Student: The target is an OB domain-containing protein from Actinomycetes: MTDDDATTPLPLVRVREVLDGDVPDGTHVVAHGTLEDVTVKTNQQTGQWAMGRLVDGNDSIDFWMFPRAFARTGRSCVETAGPIAATACVSGPPERTALIINSIERIEPHP

The starting nanobody, numbered sequentially along its chain, is: EVQLVESGGGLVQPGGSLRLSCAASGGTFSDGIMGWFRQAPGKEREFVAAIDVRDGDPAYADSVKGRFTISADNSKNTAYLQMNSLKPEDTAVYYCAKIYGMSSPDWGQGTLVTVSS

Backbone model:
């Protein structure tokens, strides 16, 4: 049974690779990790949005999740601890890099 | 390196409107975050609004309460801040920013907005 996703999948990258400058600014990626230090903001005009850090092992990187991305993901997915896969765009030079998250999915096992 | 040039500030009466513009050059506009911050005398610079330039998705500080609208025009490499229902507490120097991780954006020179009778 063949999945056809092999022709279009975004590259899976490690946060360390992004921090080291191995993933160019503007690249669309998937990154795995856990969300930490998450701040959720609410604006009456646009709804909820969030900032925080994506942690991958001993590495972490700032993220932004704008309102439409937040809506695609769902509040409980953003606010519940546990492993996630983020579809994101790398933004900025290595020393100031962030991920602009387009969506997240919870991954990894239930006990 | 991105250069940012703001325009559109000025003096306006309470209840009035202004539109700020921020033209970006010398870098990549279309795949990042543009934003606006402001700094009133004696206060810290504070976040006002940001936009994911790729799809126009905006985020706002709660303090603007739906009175301001950020937008971007990728064909002109320009971000805008439409400010409506202005109040004296909106008086500040407004800075355009190209925003990344960490806390150090690239800044424009600032444009003064004064809301006074």
């Amino acid at each position: 049974m063949t999945d056809d996703d092999a022709t279009t999948p975004l590259p899976l990258v490690r946060v360390r690779e992004v921090l080291d400058g191995d993933v160019p600014d503007g690249t669309h990626v998937v990154a795995h990790g856990t969300l930490e230090d998450v701040t959720v903001k609410t604006n009456q005009q646009t709804g909820q949005w969030a900032m925080g850090r994506l942690v991958d092992g001993n590495d972490s990187i700032d993220f932004w999740m704008f309102p439409r991305a937040f809506a695609r993901t769902g509040r409980s997915c953003v606010e519940t601890a546990g492993p996630i896969a983020a579809t994101a765009c790398v933004s900025g030079p290595p020393e100031r890099t962030a991920l602009i998250i387009n969506s997240i999915e919870r991954i990894e096992p239930h006990p | 390196e991105v250069q940012l040039v703001e325009s559109g500030g000025g003096l306006v009466q309470p209840g009035g409107s202004l539109r700020l513009s921020c033209a970006a050059s010398g870098g990549t506009f279309s795949d990042g975050i543009m934003g606006w911050f402001r700094q009133a005398p004696g206060k810290e610079r504070e976040f006002v609004a940001a936009i994911d330039v790729r799809d126009g998705d905006p985020a706002y500080a709660d303090s603007v309460k739906g009175r301001f609208t950020i937008s971007a025009d990728n064909s002109k490499n320009t971000a805008y801040l439409q400010m409506n229902s202005l109040k004296p507490e909106d008086t500040a120097v407004y800075y355009c920013a190209k925003i990344y991780g960490m806390s150090s954006p690239d800044w424009g020179q600032g444009t003064l907005v004064t809301v006074s009778s």

Tutor: All structures and binding effects here are model predictions, so experiments might show something different.

Student: What happens when the binder's Gly56, in CDR2, is mutated to Ala?

Tutor: Predicted binding is improved, and Ala56 is kept. Both residues only graze target Arg68, so the local contacts explain little. Elsewhere, binder Asp31 no longer sits close to target Asp25, which may ease repulsion between their negative charges.

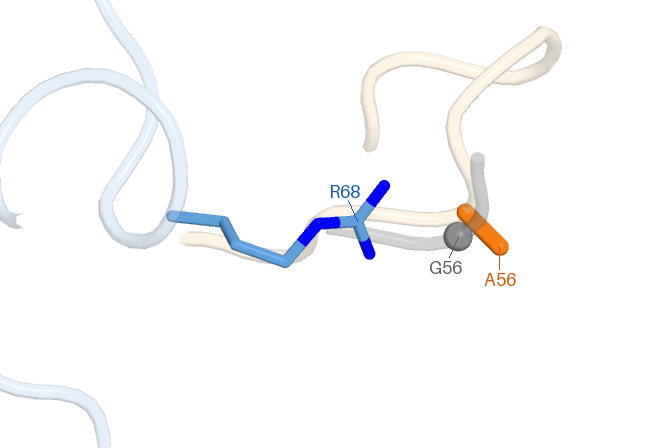
Gly56 to Ala beside target Arg68, with the old side chain gray, the new one orange and target residues blue. The close-ups each come from a single predicted structure, whose polar contacts are dashed; the text counts only contacts that most of the models share.

Student: What about Gly32 to Leu in CDR1, with Tyr100 to Asn in CDR3?

Tutor: That variant scores far below the best design so far. Gly32 lightly touches target Ser91 and Ile100, while the binder's Tyr100 rests against target Gly92, Pro93 and Arg96. The variant cannot be placed reliably on the target. Losing the ring or crowding position 32 could each be responsible.

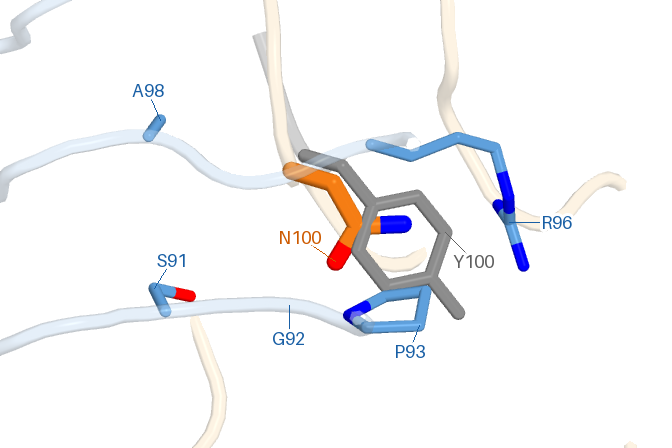
Tyr100 to Asn, with target Ser91, Gly92, Pro93, Arg96 and Ala98.

Student: And Asp57 to Leu in CDR2, plus Asp106 to Trp in CDR3?

Tutor: The pair is predicted to be highly damaging, and no dependable pose emerges. Asp57 lies against target Phe66, Pro67 and Arg68 and hydrogen bonds to the Arg68 backbone, while Asp106 forms a salt bridge with target Arg96. Neither replacement can supply those polar interactions, though their separate costs are unknown.

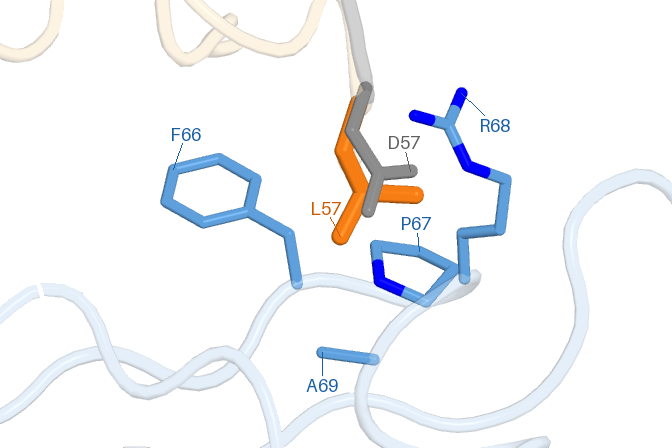
Asp57 to Leu, laid onto the earlier design's pose, with target Phe66, Pro67, Arg68 and Ala69.

Student: How does Asp52 to Phe in CDR2 fare, together with Pro105 to Ala in CDR3?

Tutor: This is predicted to be beneficial, and both mutations are carried forward. Phe52 keeps the contacts with target Phe66 and Ile100 and adds Cys89, a nonpolar patch that plausibly suits a ring. Pro105 only brushed target Arg96, but Ala105 makes a backbone hydrogen bond to it. Binder Ser104 now bonds to Arg96 through its side chain instead of its backbone, and binder Tyr100 gains a backbone hydrogen bond to target Trp64. Either mutation could account for the gain.

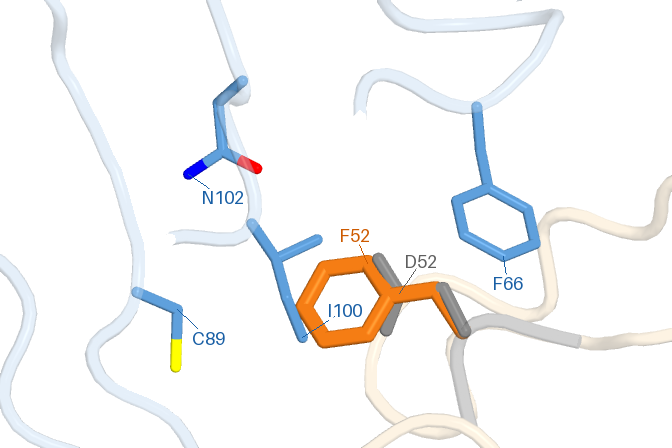
Asp52 to Phe, with target Phe66, Cys89, Ile100 and Asn102.

Student: What do Gly101 to His and Met102 to Tyr do in CDR3?

Tutor: Predicted binding is sharply reduced, and the binder's placement becomes uncertain. Gly101 skims target Asp62, Trp64, Arg96 and Ala98. Met102 nestles against target Met51, Asp62 and Trp64, with a backbone hydrogen bond to Asp62. Two adjacent rings may be too bulky here.

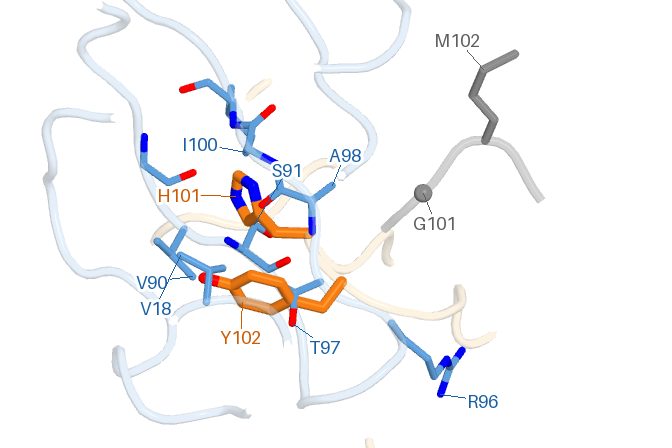
Gly101 to His and Met102 to Tyr, laid onto the earlier design's pose, with target residues including Cys89, Ser91, Arg96, Ala98 and Ile100.

Student: And Gly101 to Thr by itself?

Tutor: It scores above the best design so far, so Thr101 stays. Where glycine made only glancing contacts, threonine sits firmly against target Asp62 and Arg96. A small polar side chain probably fills the space between these charged residues without crowding them.

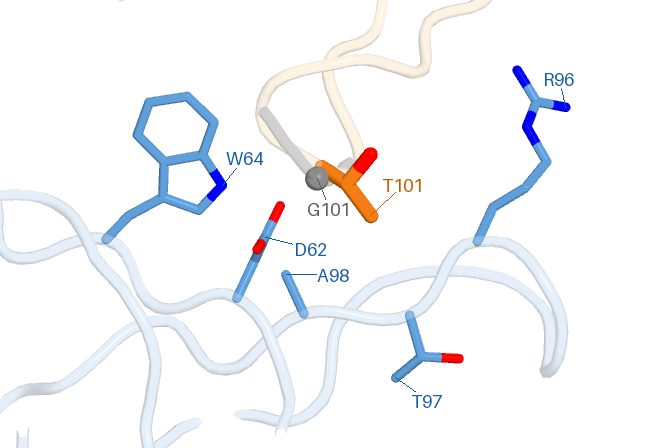
Gly101 to Thr, with target Asp62, Trp64, Arg96, Thr97 and Ala98.

Student: Does Asp55 to Glu, in CDR2, change anything?

Tutor: Predicted binding is essentially unchanged, and Asp55 remains. The backbone hydrogen bond to target Arg68 survives. A hydrogen bond to target Asn102 disappears, as does one from the backbone of binder Tyr60 to target Asn43, which suggests neither is critical.

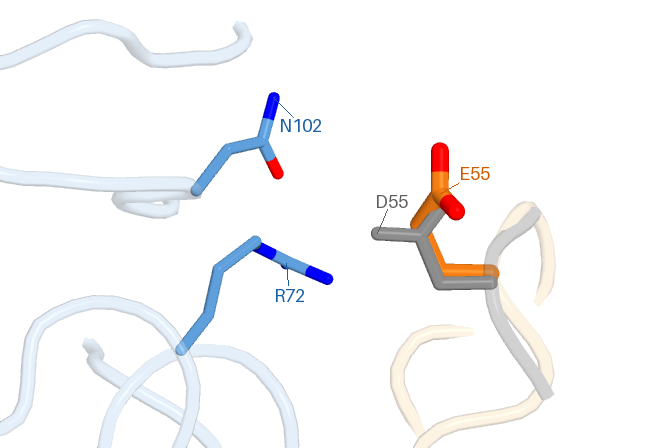
Asp55 to Glu, with target Arg72 and Asn102.

Student: What about Ile33 to Val in CDR1?

Tutor: That is predicted to be deleterious, so Ile33 is retained. Isoleucine touches target Trp64, Phe66 and Ile100. Valine, one carbon shorter, keeps the last two but loses Trp64, probably leaving a gap in this hydrophobic cluster.

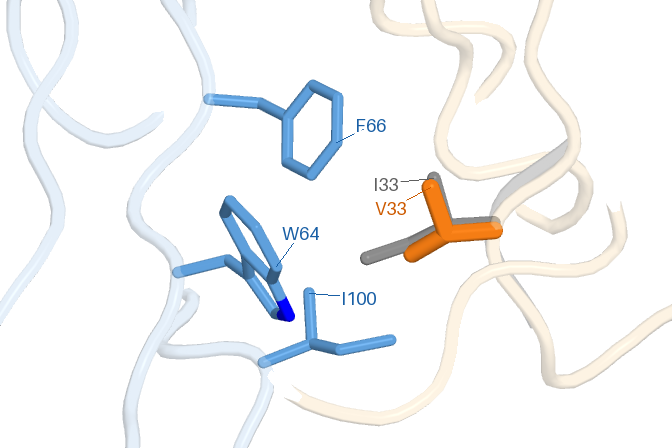
Ile33 to Val, with target Trp64, Phe66 and Ile100.

Student: What if the binder's Tyr100 is changed to Met?

Tutor: The variant scores far below the best design so far and has no trustworthy pose. Tyr100 lies against target Gly92, Pro93 and Arg96, and its backbone hydrogen bonds to target Trp64. Methionine is also large and hydrophobic, so I infer that the flat, rigid ring matters against this loop.

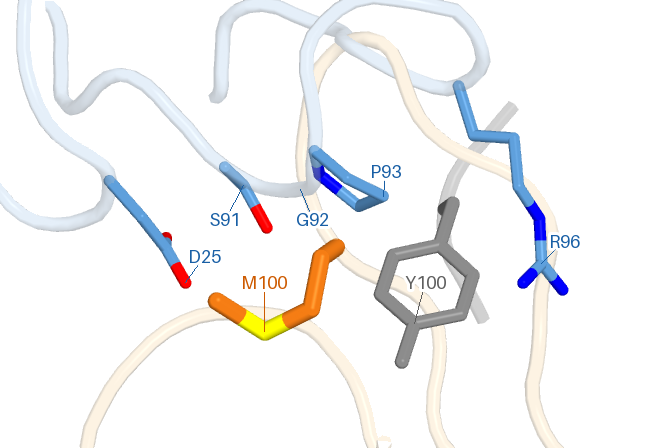
Tyr100 to Met, laid onto the earlier design's pose, with target Asp25, Ser91, Gly92, Pro93 and Arg96.

Student: How about Ser104 to Tyr, also in CDR3?

Tutor: Predicted binding is reduced, and the mutation is dropped. Serine both touches target Arg96 and hydrogen bonds to it, whereas tyrosine only touches it. Binder Asp106 also loses its salt bridge to that arginine. The bulky ring seems to disturb the polar network around Arg96.

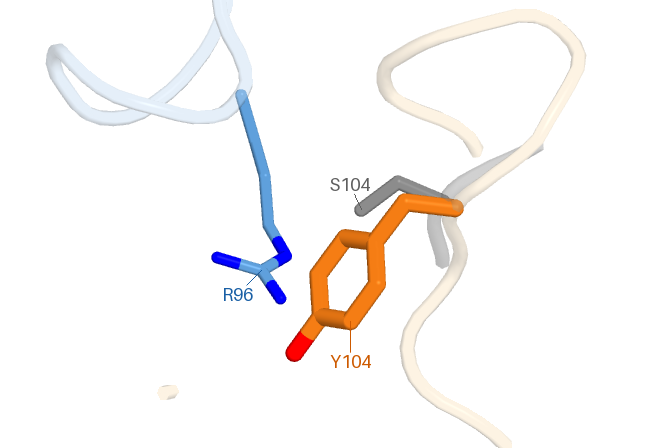
Ser104 to Tyr, with target Arg96.

Student: What comes of Gly32 to Asn with Thr101 to Ala?

Tutor: Together they are predicted to be strongly deleterious. Asn32 still grazes target Ser91 but no longer Ile100. Ala101 keeps the contacts with target Asp62 and Arg96 and even adds a backbone-to-backbone hydrogen bond with Arg96. These contacts don't explain so large a drop. Position 32 may need glycine's flexibility, but this pair cannot establish that.

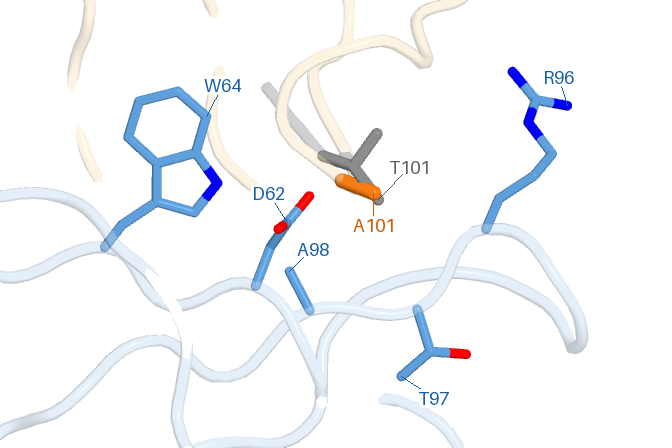
Thr101 to Ala, with target Asp62, Trp64, Arg96, Thr97 and Ala98.

Student: And Ile51 to Asn in CDR2?

Tutor: Predicted binding is greatly reduced, with no reliable placement on the target. Ile51 has only marginal contact with target Phe66. In nanobodies this residue usually points into the core, so a polar replacement may unsettle the support for CDR2.

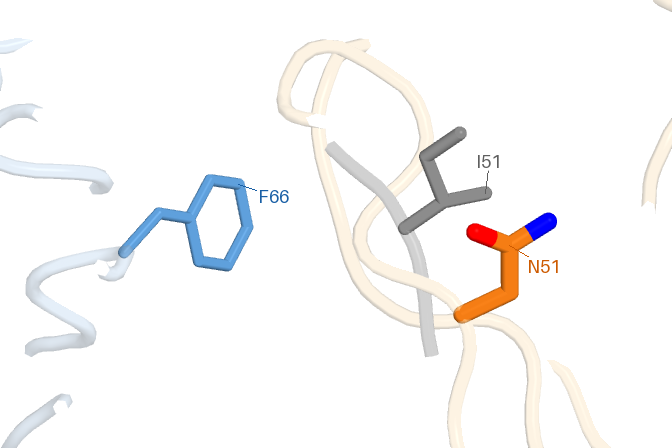
Ile51 to Asn, with target Phe66.

Student: What happens with Phe52 to Asp and Arg54 to Leu, both in CDR2?

Tutor: The combination is predicted to be neutral, and the best design so far stands. Asp52 touches target Phe66 but loses Cys89 and Ile100. Arg54 leans on target His28 and hydrogen bonds to it, while Leu54 scarcely reaches it. Binder Asp55 gains a salt bridge with target Arg72, and binder Asp31 leaves target Gly26 and comes near Asp25 again. The new bridge may offset the losses, or Phe52 may matter less than its contacts suggest.

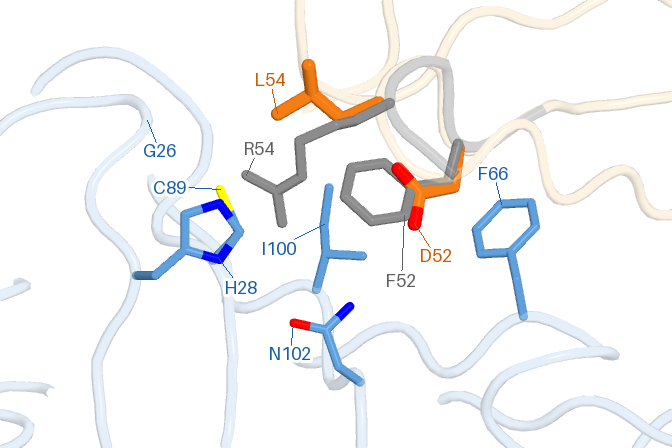
Phe52 to Asp and Arg54 to Leu, with target Gly26, His28, Phe66, Cys89, Ile100 and Asn102.

Student: What about Thr28 to His in CDR1, alongside Tyr100 to Glu?

Tutor: This variant scores well below the best design so far, by a wide margin, and its pose is unresolved. Thr28 has a hydrogen bond to target Asp25, and Tyr100 covers target Gly92, Pro93 and Arg96. Losing the ring could be enough, as the Met variant suggests, but His28 may contribute.

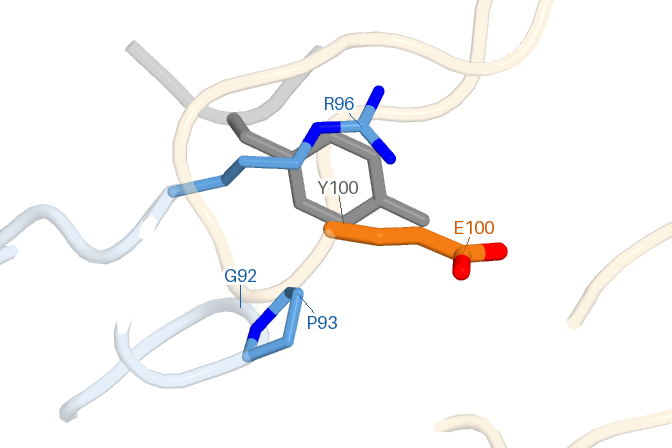
Tyr100 to Glu, laid onto the earlier design's pose, with target Gly92, Pro93 and Arg96.

Student: How do Arg54 to His and Thr101 to Ile fare?

Tutor: They are predicted to be very damaging. The binder's His54 still touches target His28 but lacks arginine's hydrogen bond. Ile101 keeps target Asp62 and Arg96 and adds Thr97, while binder Met102 loses its packing against Asp62. Since Leu54 also lacked that bond in a neutral variant, I suspect the larger, nonpolar Ile101, though it isn't isolated.

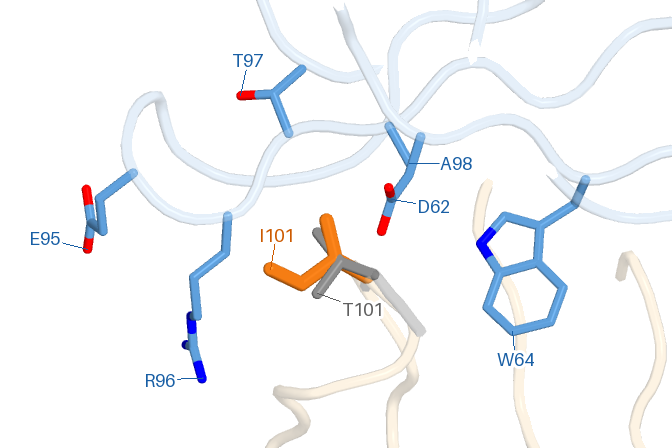
Thr101 to Ile, with target Asp62, Trp64, Glu95, Arg96, Thr97 and Ala98.

Student: And Ile33 to Val combined with Thr101 to Asp?

Tutor: Predicted binding is severely reduced, and no convincing pose is found. Ile33 normally meets target Trp64, Phe66 and Ile100, and Thr101 meets Asp62 and Arg96. Val33 alone costs less, so Asp101 probably adds harm, perhaps by putting a negative charge beside Asp62.

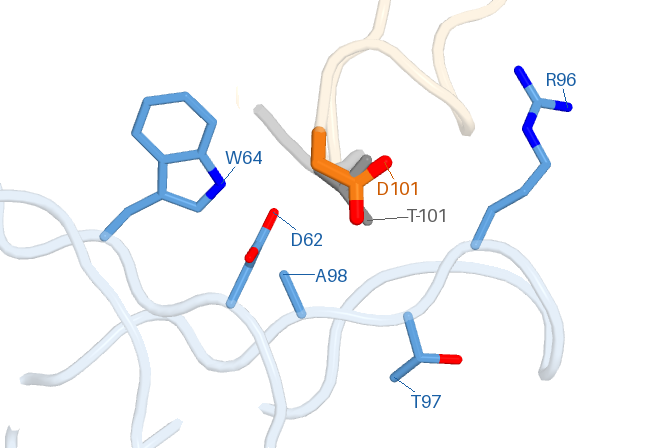
Thr101 to Asp, laid onto the earlier design's pose, with target Asp62, Trp64, Arg96, Thr97 and Ala98.

Student: What about Asp31 to His in CDR1, with Met102 to Arg in CDR3?

Tutor: The pair is predicted to be advantageous, and both are kept. His31 preserves the contact with target Gly26, adds a backbone hydrogen bond to Ser91 and removes a negative charge from the vicinity of Asp25. Arg102 retains methionine's contacts with target Met51, Gly52, Asp62 and Trp64, including the backbone hydrogen bond, and adds a salt bridge to Asp62. It also touches the like-charged target Arg53. Better charge matching may explain the gain, but neither mutation can take sole credit.

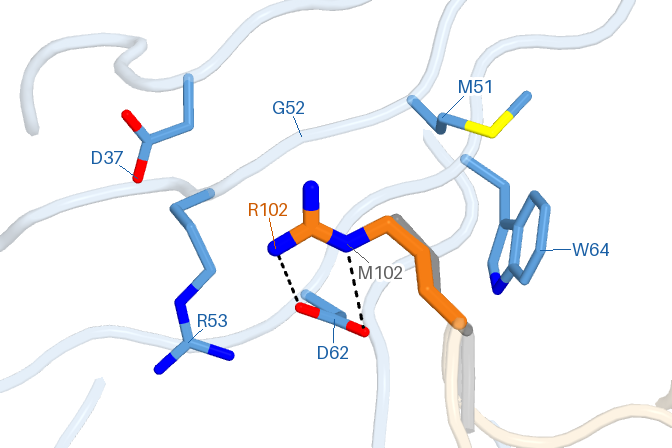
Met102 to Arg, with target Asp37, Met51, Gly52, Arg53, Asp62 and Trp64.

Student: What does Ile51 to Leu do?

Tutor: It is predicted to be tolerated, without a gain, so Ile51 stays. Both residues just brush target Phe66. Binder His31 trades its bond to target Ser91 for packing and a hydrogen bond with Asp25, to which binder Thr28 also bonds. Set beside the Asn variant, this suggests position 51 mainly needs to be hydrophobic.

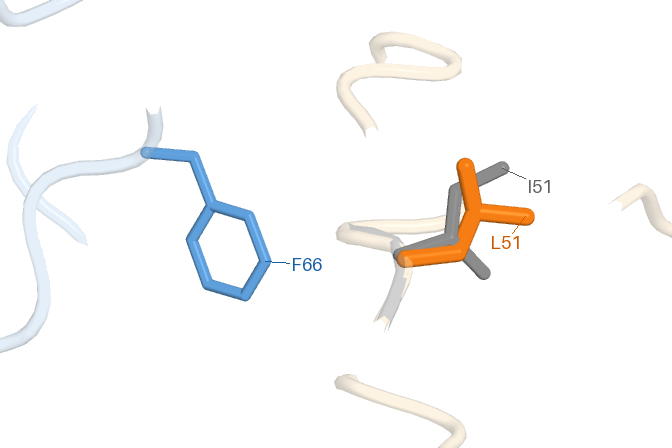
Ile51 to Leu, with target Phe66.

Student: And Arg102 to Ser with Asp106 to Arg?

Tutor: That scores far below the best design so far. Ser102 hydrogen bonds to target Asp62 but gives up arginine's salt bridge and broad packing. Arg106 loses the salt bridge to target Arg96 and finds no stable partner, perhaps because the two repel. Binder His31, Phe52 and Asp57 also lose contacts with target Ser91, Cys89 and Ala69, respectively. Both salt bridges go together, so their shares of the loss are unknown.

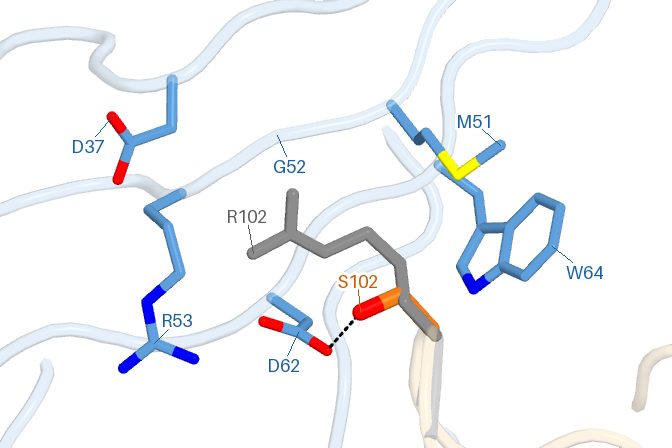
Arg102 to Ser, with target Asp37, Met51, Gly52, Arg53, Asp62 and Trp64.

Student: Which design comes out best overall?

Tutor: The one carrying Asp31 to His, Asp52 to Phe, Gly56 to Ala, Gly101 to Thr, Met102 to Arg and Pro105 to Ala. It scores far above the start, and its interface is predicted with confidence. Its sequence is: EVQLVESGGGLVQPGGSLRLSCAASGGTFSHGIMGWFRQAPGKEREFVAAIFVRDADPAYADSVKGRFTISADNSKNTAYLQMNSLKPEDTAVYYCAKIYTRSSADWGQGTLVTVSS

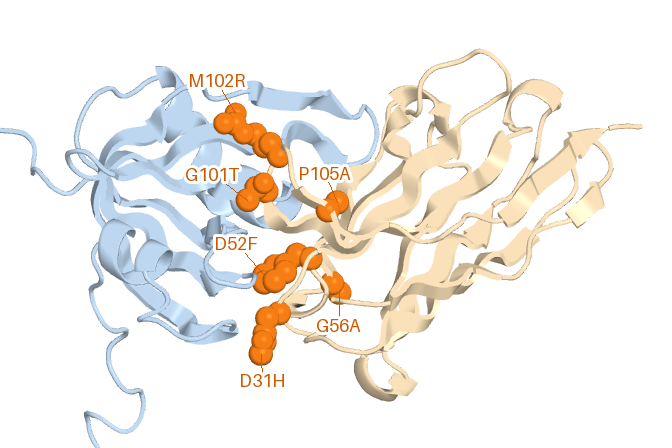
The whole final complex, with the target pale blue, the binder pale orange and side chains that differ from the start as orange spheres.

Student: So what does this target want from a binder?

Tutor: The predictions favor hydrophobic cover over target Trp64, Phe66 and Ile100, supplied by binder Ile33 with Ile99, Ala50 and Phe52, although Phe52 appears negotiable. Binder Phe47 and Ala59 extend that cover to target Trp49. The target loop at Gly92, Pro93 and Arg96 appears to want the ring of binder Tyr100, since every replacement tried there fares poorly.

Around these patches, the predictions favor matched polar groups. Binder position 101 suits a small, uncharged threonine, and 102 a long side chain such as arginine that reaches target Asp62. Binder Ser104, the Ala105 backbone and Asp106 hold target Arg96, while binder Asp57 bonds to the backbone of target Arg68 and Ala69. Ala56 is preferred to glycine, position 55 accepts Asp or Glu, and position 51 accepts Ile or Leu.

In the binder, they argue against shortening Ile33, making position 51 polar, losing the ring at 100 or putting a bulky ring at 104. More tentatively, because the evidence comes from paired mutations, they favor keeping Gly32, Asp57 and Asp106, and avoiding an acid at 31 and large or acidic residues at 101.